The starting design is a 124-residue nanobody that sits against helices and adjoining loops of a DUF5655 domain-containing protein from Bacillales.

Target: MNNLKEIFLKNNYNIKKETTKAVEFENIFVKQVVYLLPNQEISIVLNPKIVEGNEELETKSFKKYHSTALKQFPKKRNKGKQPINYGYSFKFQSDNELNTFLSNFNSRFCE

Starting design: EVQLVESGGGVVQPGGSLRLSCAASGFTISDYLMYWYRQAAGIERELIASITTDGKQMYADSVKGRFTISRDNSENTMYLQMNSLRAEDTGLYYCVKVNPVFDSRGKLIAELHWGQGTLVTVSS

Predicted structure:
Amino acid sequence: MNNLKEIFLKNNYNIKKETTKAVEFENIFVKQVVYLLPNQEISIVLNPKIVEGNEELETKSFKKYHSTALKQFPKKRNKGKQPINYGYSFKFQSDNELNTFLSNFNSRFCE
Amino acid sequence: EVQLVESGGGVVQPGGSLRLSCAASGFTISDYLMYWYRQAAGIERELIASITTDGKQMYADSVKGRFTISRDNSENTMYLQMNSLRAEDTGLYYCVKVNPVFDSRGKLIAELHWGQGTLVTVSS
Repeated sequence: MNNLKEIFLKNNYNIKKETTKAVEFENIFVKQVVYLLPNQEISIVLNPKIVEGNEELETKSFKKYHSTALKQFPKKRNKGKQPINYGYSFKFQSDNELNTFLSNFNSRFCE
Repeated sequence: EVQLVESGGGVVQPGGSLRLSCAASGFTISDYLMYWYRQAAGIERELIASITTDGKQMYADSVKGRFTISRDNSENTMYLQMNSLRAEDTGLYYCVKVNPVFDSRGKLIAELHWGQGTLVTVSS
């Protein structure tokens, strides 16, 4: 977990909020939010507004993820329940894979 | 011992250019996220540019398109090329090393190591 947080810090993200359900990271320059999940896998959640309509990101995503911890993300119904915050989860096999992803993801905000 | 020494500041006319250097010692510059900050009198310090360990660059909107961050790993030195300078660019420019550390609660934070700064004056 701490190694993963360091990867975010090295890629221009700061920890904005840490709960038992998620770590909220925000890009220092553009205020883009990404969540890191505290589970056995290397899993992050991206904003639906960025993923939906982007074929590359939709193809790479694992599944929709619903949690009230995703405070900065929009809400959507999940299987007949009340609308709750949601995003798209992404899984990685290694720290290096996460680092490469974040570096490329941040390039979307470069000129 | 970590040291960051900025140089290249000076007085320049609006529209002019300067190149700042940050010589690093006590660590390998390419192993760390590095920043340029600036501070005008009476204003909080502003993060203006960053370069990651793999060489990716990001900029504040206030300097985007005019400033370029780079580094030379063989000289262990970071640079800031400043073009199309404006009066509002006047200030003290700092080279900054991002040092990940654990606080007393065991939480990971970014500790910033600052150089002494180099003064840039853009005078009309």

All structures and outcomes here are computed, not measured. Numbering runs sequentially along each chain, without an antibody scheme.

In the binder's CDR3, Pro100, Phe102 and Leu108 cover target Asn2, Lys5, Glu6 and Leu9. CDR1's Leu33 meets target Lys10 and Asn12, and framework Leu47 rests on target Ile28 and Phe29. In CDR2, Ser50 and Met58 both engage target Asn12 and Phe29, while Lys56 hydrogen-bonds to target Ser107.

Computationally, the candidate carrying p.Pro100Ile in CDR3 binds far more favorably than the starting design. Proline contacts only target Glu6, whereas isoleucine also reaches Leu9 and Lys10, probably burying more nonpolar surface along that helix. Binder Lys64 also gains a hydrogen bond to the backbone of target Phe109. This candidate becomes the working design.

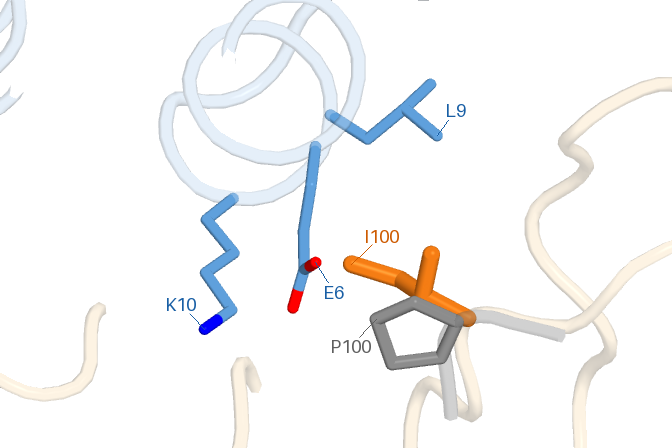
The p.Pro100Ile change, with the old side chain gray, the new one orange, and target Glu6, Leu9 and Lys10 blue. These views use one predicted model apiece and draw its polar contacts as dashes; only those that persist from model to model count as bonds in the text.

The p.Ser50Phe variant's predicted grip is far looser than before. This CDR2 serine hydrogen-bonds to target Asn12 and lies against Phe29. Phenylalanine cannot make that bond and may crowd the site, though the variant has no reliable placement.

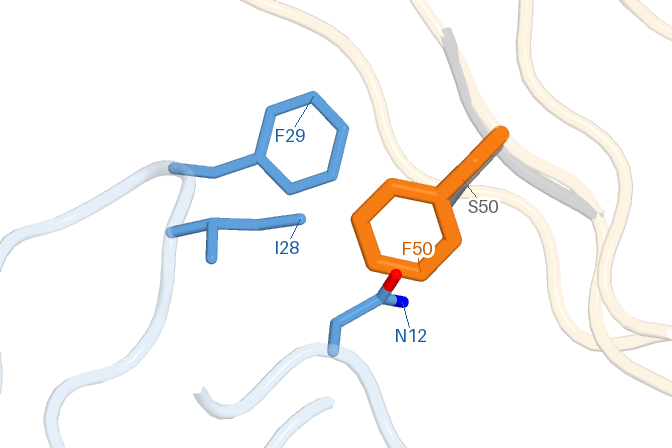
The p.Ser50Phe variant laid onto the earlier pose, beside target Asn12, Ile28 and Phe29.

With p.Gln57Phe and p.Met58Gln in CDR2, estimated affinity is lower than the working design's. Position 57 only grazes target Cys110 either way. Met58 nestles among target Asn12, Phe29, Asn106 and Cys110; glutamine hydrogen-bonds to Asn12 and Asn27 but loses Asn106. Those bonds may not repay the lost packing, although neither change is isolated.

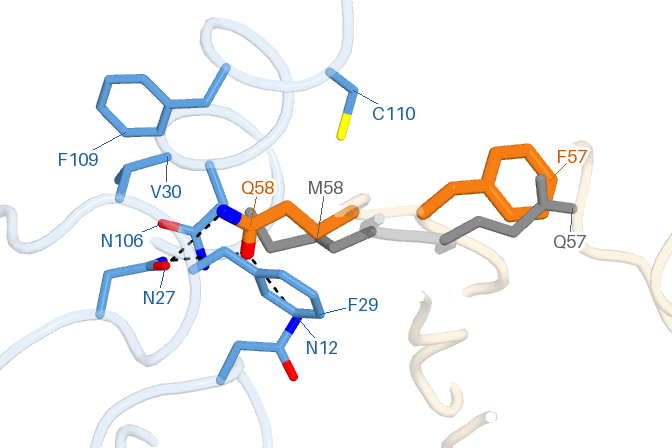
The p.Gln57Phe and p.Met58Gln changes near target Asn12, Asn27, Phe29 and Cys110.

The candidate carrying p.Thr52Asn in CDR2 and p.Lys107Arg in CDR3 is computed to bind far less favorably. Asn52 replaces light contact with target Lys10 and Asn12 by a hydrogen bond to Asn11, and Arg107 loses a faint contact with target Glu18. Binder Leu108 gains target Asn2, while binder Lys64 loses its bond to the target backbone. These shifts hardly explain so large a drop.

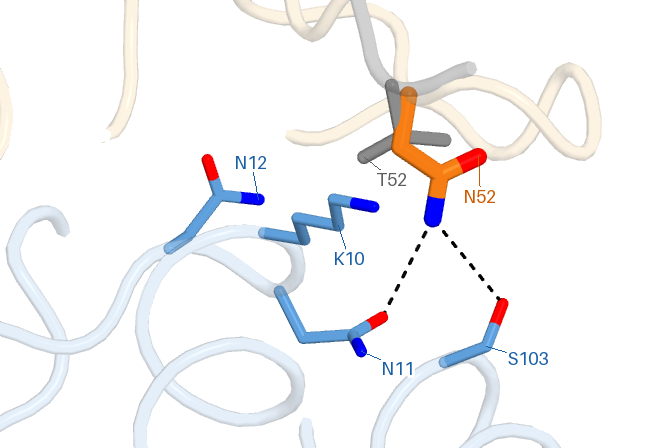
The p.Thr52Asn change beside target Lys10, Asn11, Asn12 and Ser103.

With p.Leu33Val in CDR1, the modelled grip is far looser. Leucine lies against target Lys10, and the shorter valine may not reach it. No dependable complex emerges to confirm this.

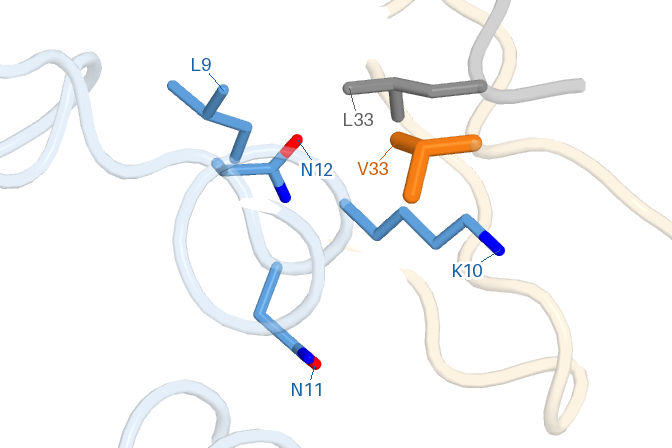
The p.Leu33Val change beside target Leu9 through Asn12.

For p.Asp54Ser with p.Met58Val, both in CDR2, estimated affinity is far lower, and the binder's position is uncertain. Asp54 only skims target Asn99 and Ser103, so losing methionine's broad packing is the likelier cause, though the pair cannot be separated.

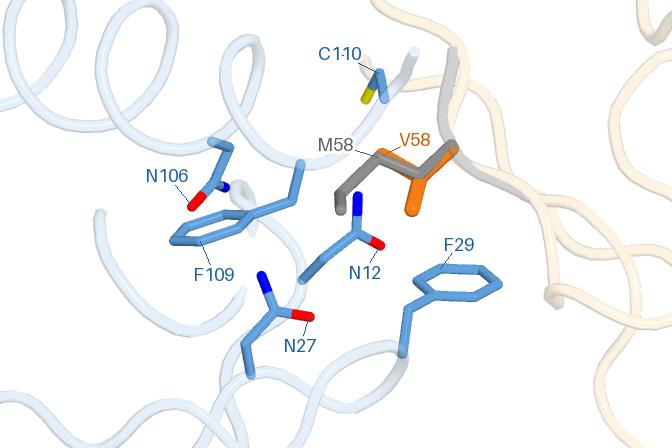
The p.Met58Val change laid onto the earlier pose, near target Asn12, Phe29, Asn106 and Cys110.

Computationally, the p.Gln57Val candidate binds comparably to the working design. Both side chains merely brush target Cys110, suggesting that this CDR2 position contributes little. The change is not kept.

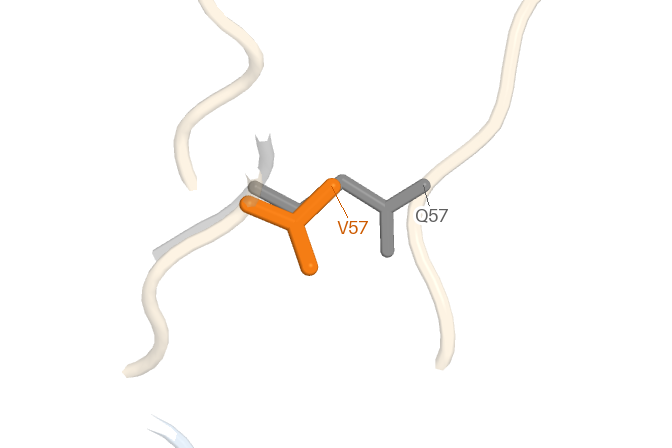
The p.Gln57Val change, with no target residue close enough to draw.

Pairing p.Met58Ile with p.Lys107Ser leaves the predicted grip far looser, with no trustworthy arrangement. Binder Lys107 scarcely reaches target Glu18, which points suspicion at position 58. Isoleucine is nonpolar, but it branches near the backbone and may not follow methionine's flexible path between target Phe29 and Asn106.

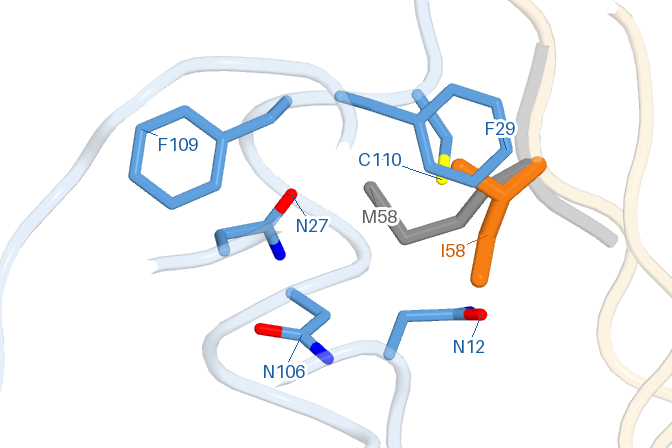
The p.Met58Ile change laid onto the earlier pose, near target Asn12, Phe29, Asn106 and Cys110.

With p.Ser50Gly and p.Leu108Ile, affinity is estimated to be far lower, and the complex is unresolved. Glycine removes the hydroxyl suited to bonding with target Asn12, while isoleucine reshapes the CDR3 contact with target Lys5, Glu6 and Leu9. Either could be responsible.

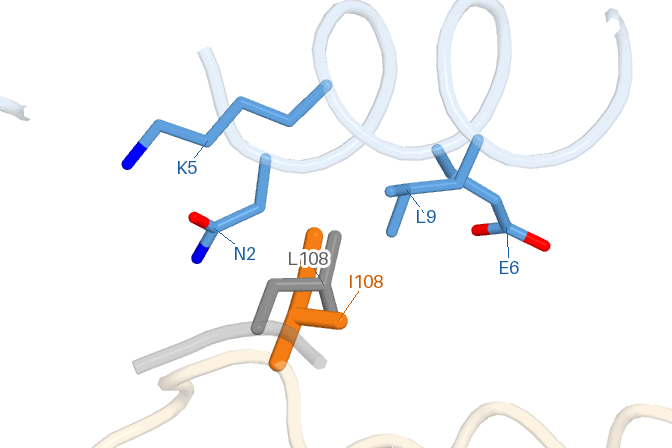
The p.Leu108Ile change laid onto the earlier pose, beside target Asn2, Lys5, Glu6 and Leu9.

The binder carrying p.Lys107His and p.Leu108Ser is predicted to bind far less favorably and finds no convincing position. A small, polar serine probably cannot replace leucine across target Lys5, Glu6 and Leu9, although histidine, replacing the lysine near target Glu18, may contribute.

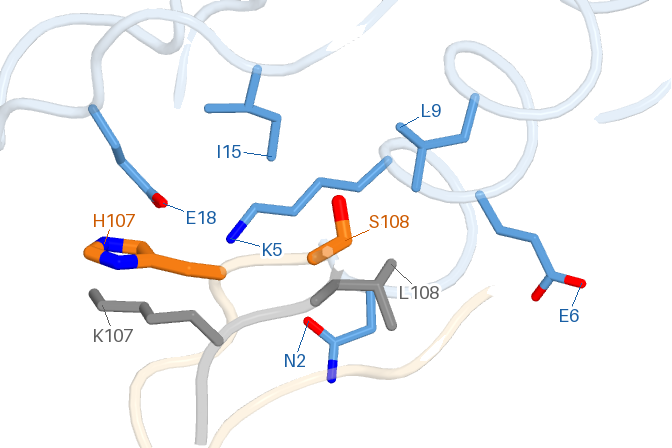
The p.Lys107His and p.Leu108Ser changes near target Lys5, Glu6, Leu9 and Glu18.

With p.Tyr35His in CDR1 and p.Thr52Leu in CDR2, the computed grip is far looser. Tyrosine rests on target Ile28, whereas histidine only grazes it and Asn12. Leu52 trades threonine's light contacts for packing against target Asn11 and Ser103, and binder Leu33, Lys56 and Lys64 pick up target Asn12, Ser103 and Glu111, respectively. These gains evidently fail to compensate, perhaps because the larger aromatic ring matters more.

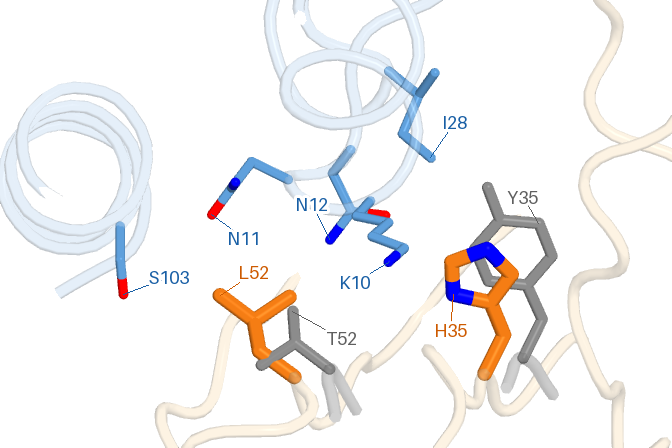
The p.Tyr35His and p.Thr52Leu changes near target Asn11, Asn12, Ile28 and Ser103.

For p.Thr52Ala with p.Leu108Ile, estimated affinity is far lower, and no clear binding mode appears. Thr52 only brushes target Lys10 and Asn12, while Leu108 lies along the target helix at Lys5, Glu6 and Leu9. Another loss involving Ile108 suggests that leucine's shape matters, but every candidate altering Thr52 also fares badly.

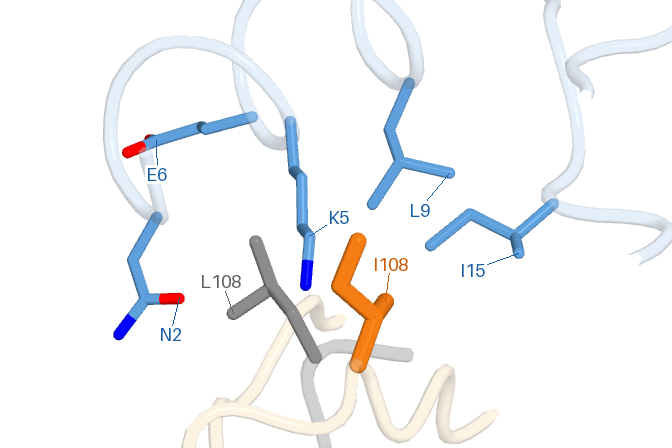
The p.Leu108Ile change beside target Lys5, Glu6, Leu9 and Ile15.

Computationally, the candidate with p.Tyr35Ser and p.Ala110Leu binds far less favorably, and its placement is unreliable. Serine removes the ring that meets target Ile28. In CDR3, Ala110 just reaches target Leu9, where leucine might be too bulky. Their separate effects are unknown.

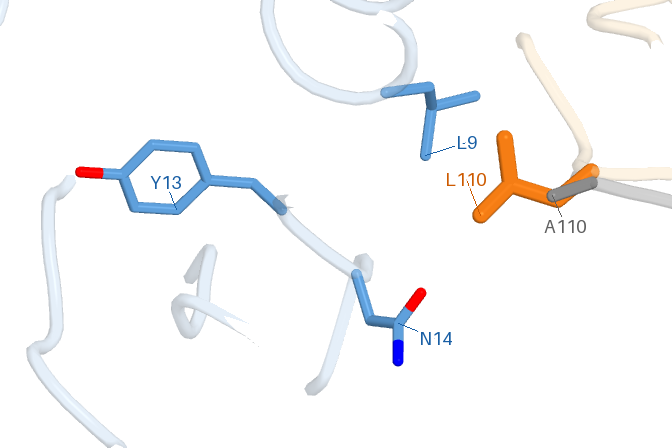
The p.Ala110Leu change laid onto the earlier pose, near target Leu9, Tyr13 and Asn14.

With p.Lys56Gln in CDR2 and p.Val98Gln in CDR3, the predicted grip is tighter than before. In the working design, Lys56 only skims target Ser103, Asn104 and Ser107; glutamine settles against Ser103 and hydrogen-bonds to its side chain and backbone. Val98 has no lasting target contact, whereas Gln98 bonds to the backbone of target Leu9. Binder Leu33 also regains target Asn12. Either amide could supply the benefit, and both are carried forward.

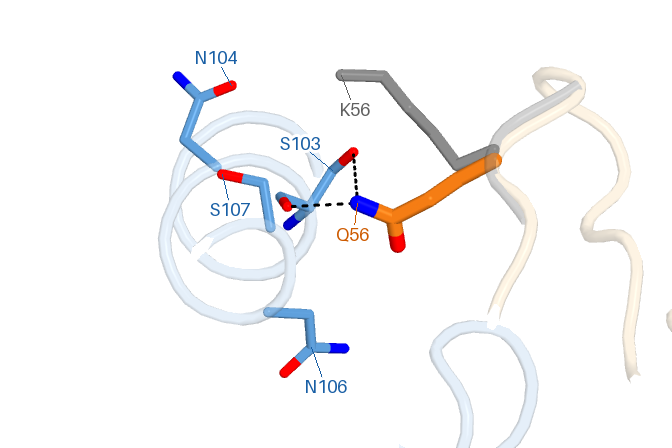
The p.Lys56Gln change beside target Ser103, Asn104, Asn106 and Ser107.

The p.Ser50Trp variant's affinity is estimated to be far lower than that of the new working design, and it cannot be placed with assurance. Like phenylalanine, tryptophan sacrifices serine's bond to target Asn12 and probably overfills the space beside Phe29.

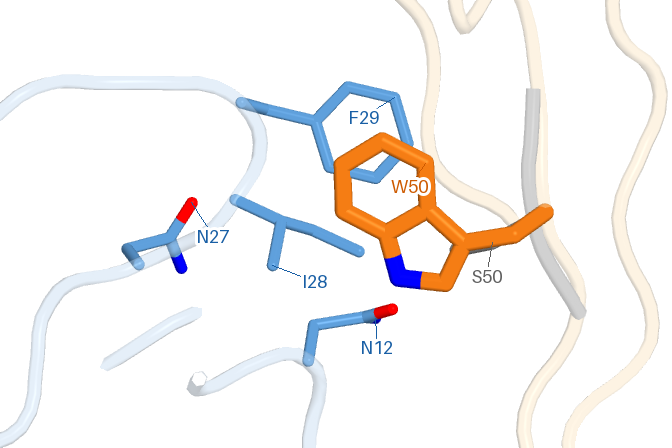
The p.Ser50Trp variant laid onto the earlier pose, beside target Asn12, Asn27, Ile28 and Phe29.

The p.Leu33Ile candidate is computed to bind less favorably than the working design. Leucine's packing against target Lys10 and Asn12 gives way to glancing contact with those residues and Leu9. As with valine, branching near the backbone seems a poor fit.

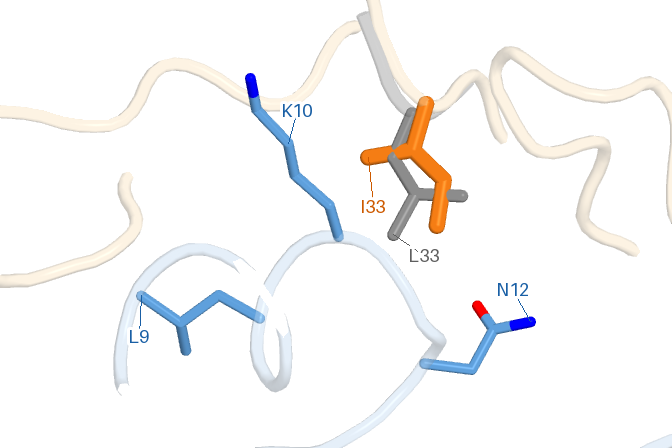
The p.Leu33Ile change beside target Leu9, Lys10 and Asn12.

The best design overall carries p.Lys56Gln, p.Val98Gln and p.Pro100Ile. It is predicted to bind far better than the start, with a confidently modelled interface.

Final design: EVQLVESGGGVVQPGGSLRLSCAASGFTISDYLMYWYRQAAGIERELIASITTDGQQMYADSVKGRFTISRDNSENTMYLQMNSLRAEDTGLYYCVKQNIVFDSRGKLIAELHWGQGTLVTVSS

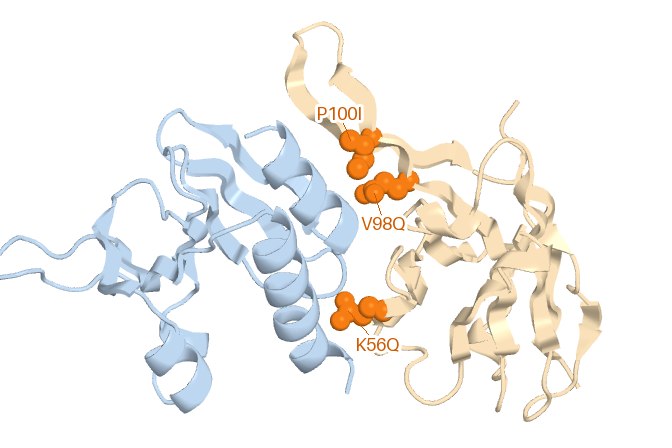
The final complex, with the target pale blue, the binder pale orange, and p.Lys56Gln, p.Val98Gln and p.Pro100Ile as orange spheres.

The predictions favor nonpolar cover over the target helix from Asn2 to Lys10, supplied by binder Ile100, Phe102, Leu108 and a small Ala110. Around target Asn12, Ile28 and Phe29, they favor binder Leu33, an aromatic Tyr35, a nonpolar Leu47, a small hydrogen-bonding Ser50 and a flexible Met58. Polar side chains complete the interface: binder Gln56 and Gln98, supported as a pair, bond to target Ser103 and Leu9, while binder Asp54 and Lys64 bond to target Asn99 and Phe109.

On the binder, the predictions argue most directly against large rings at position 50 and valine or isoleucine at 33. Replacing Tyr35, Thr52, Met58, Lys107 or Leu108 also looks risky, although that evidence comes only from paired changes. Shape appears to matter as much as hydrophobicity, and extra contacts do not by themselves ensure tighter predicted binding.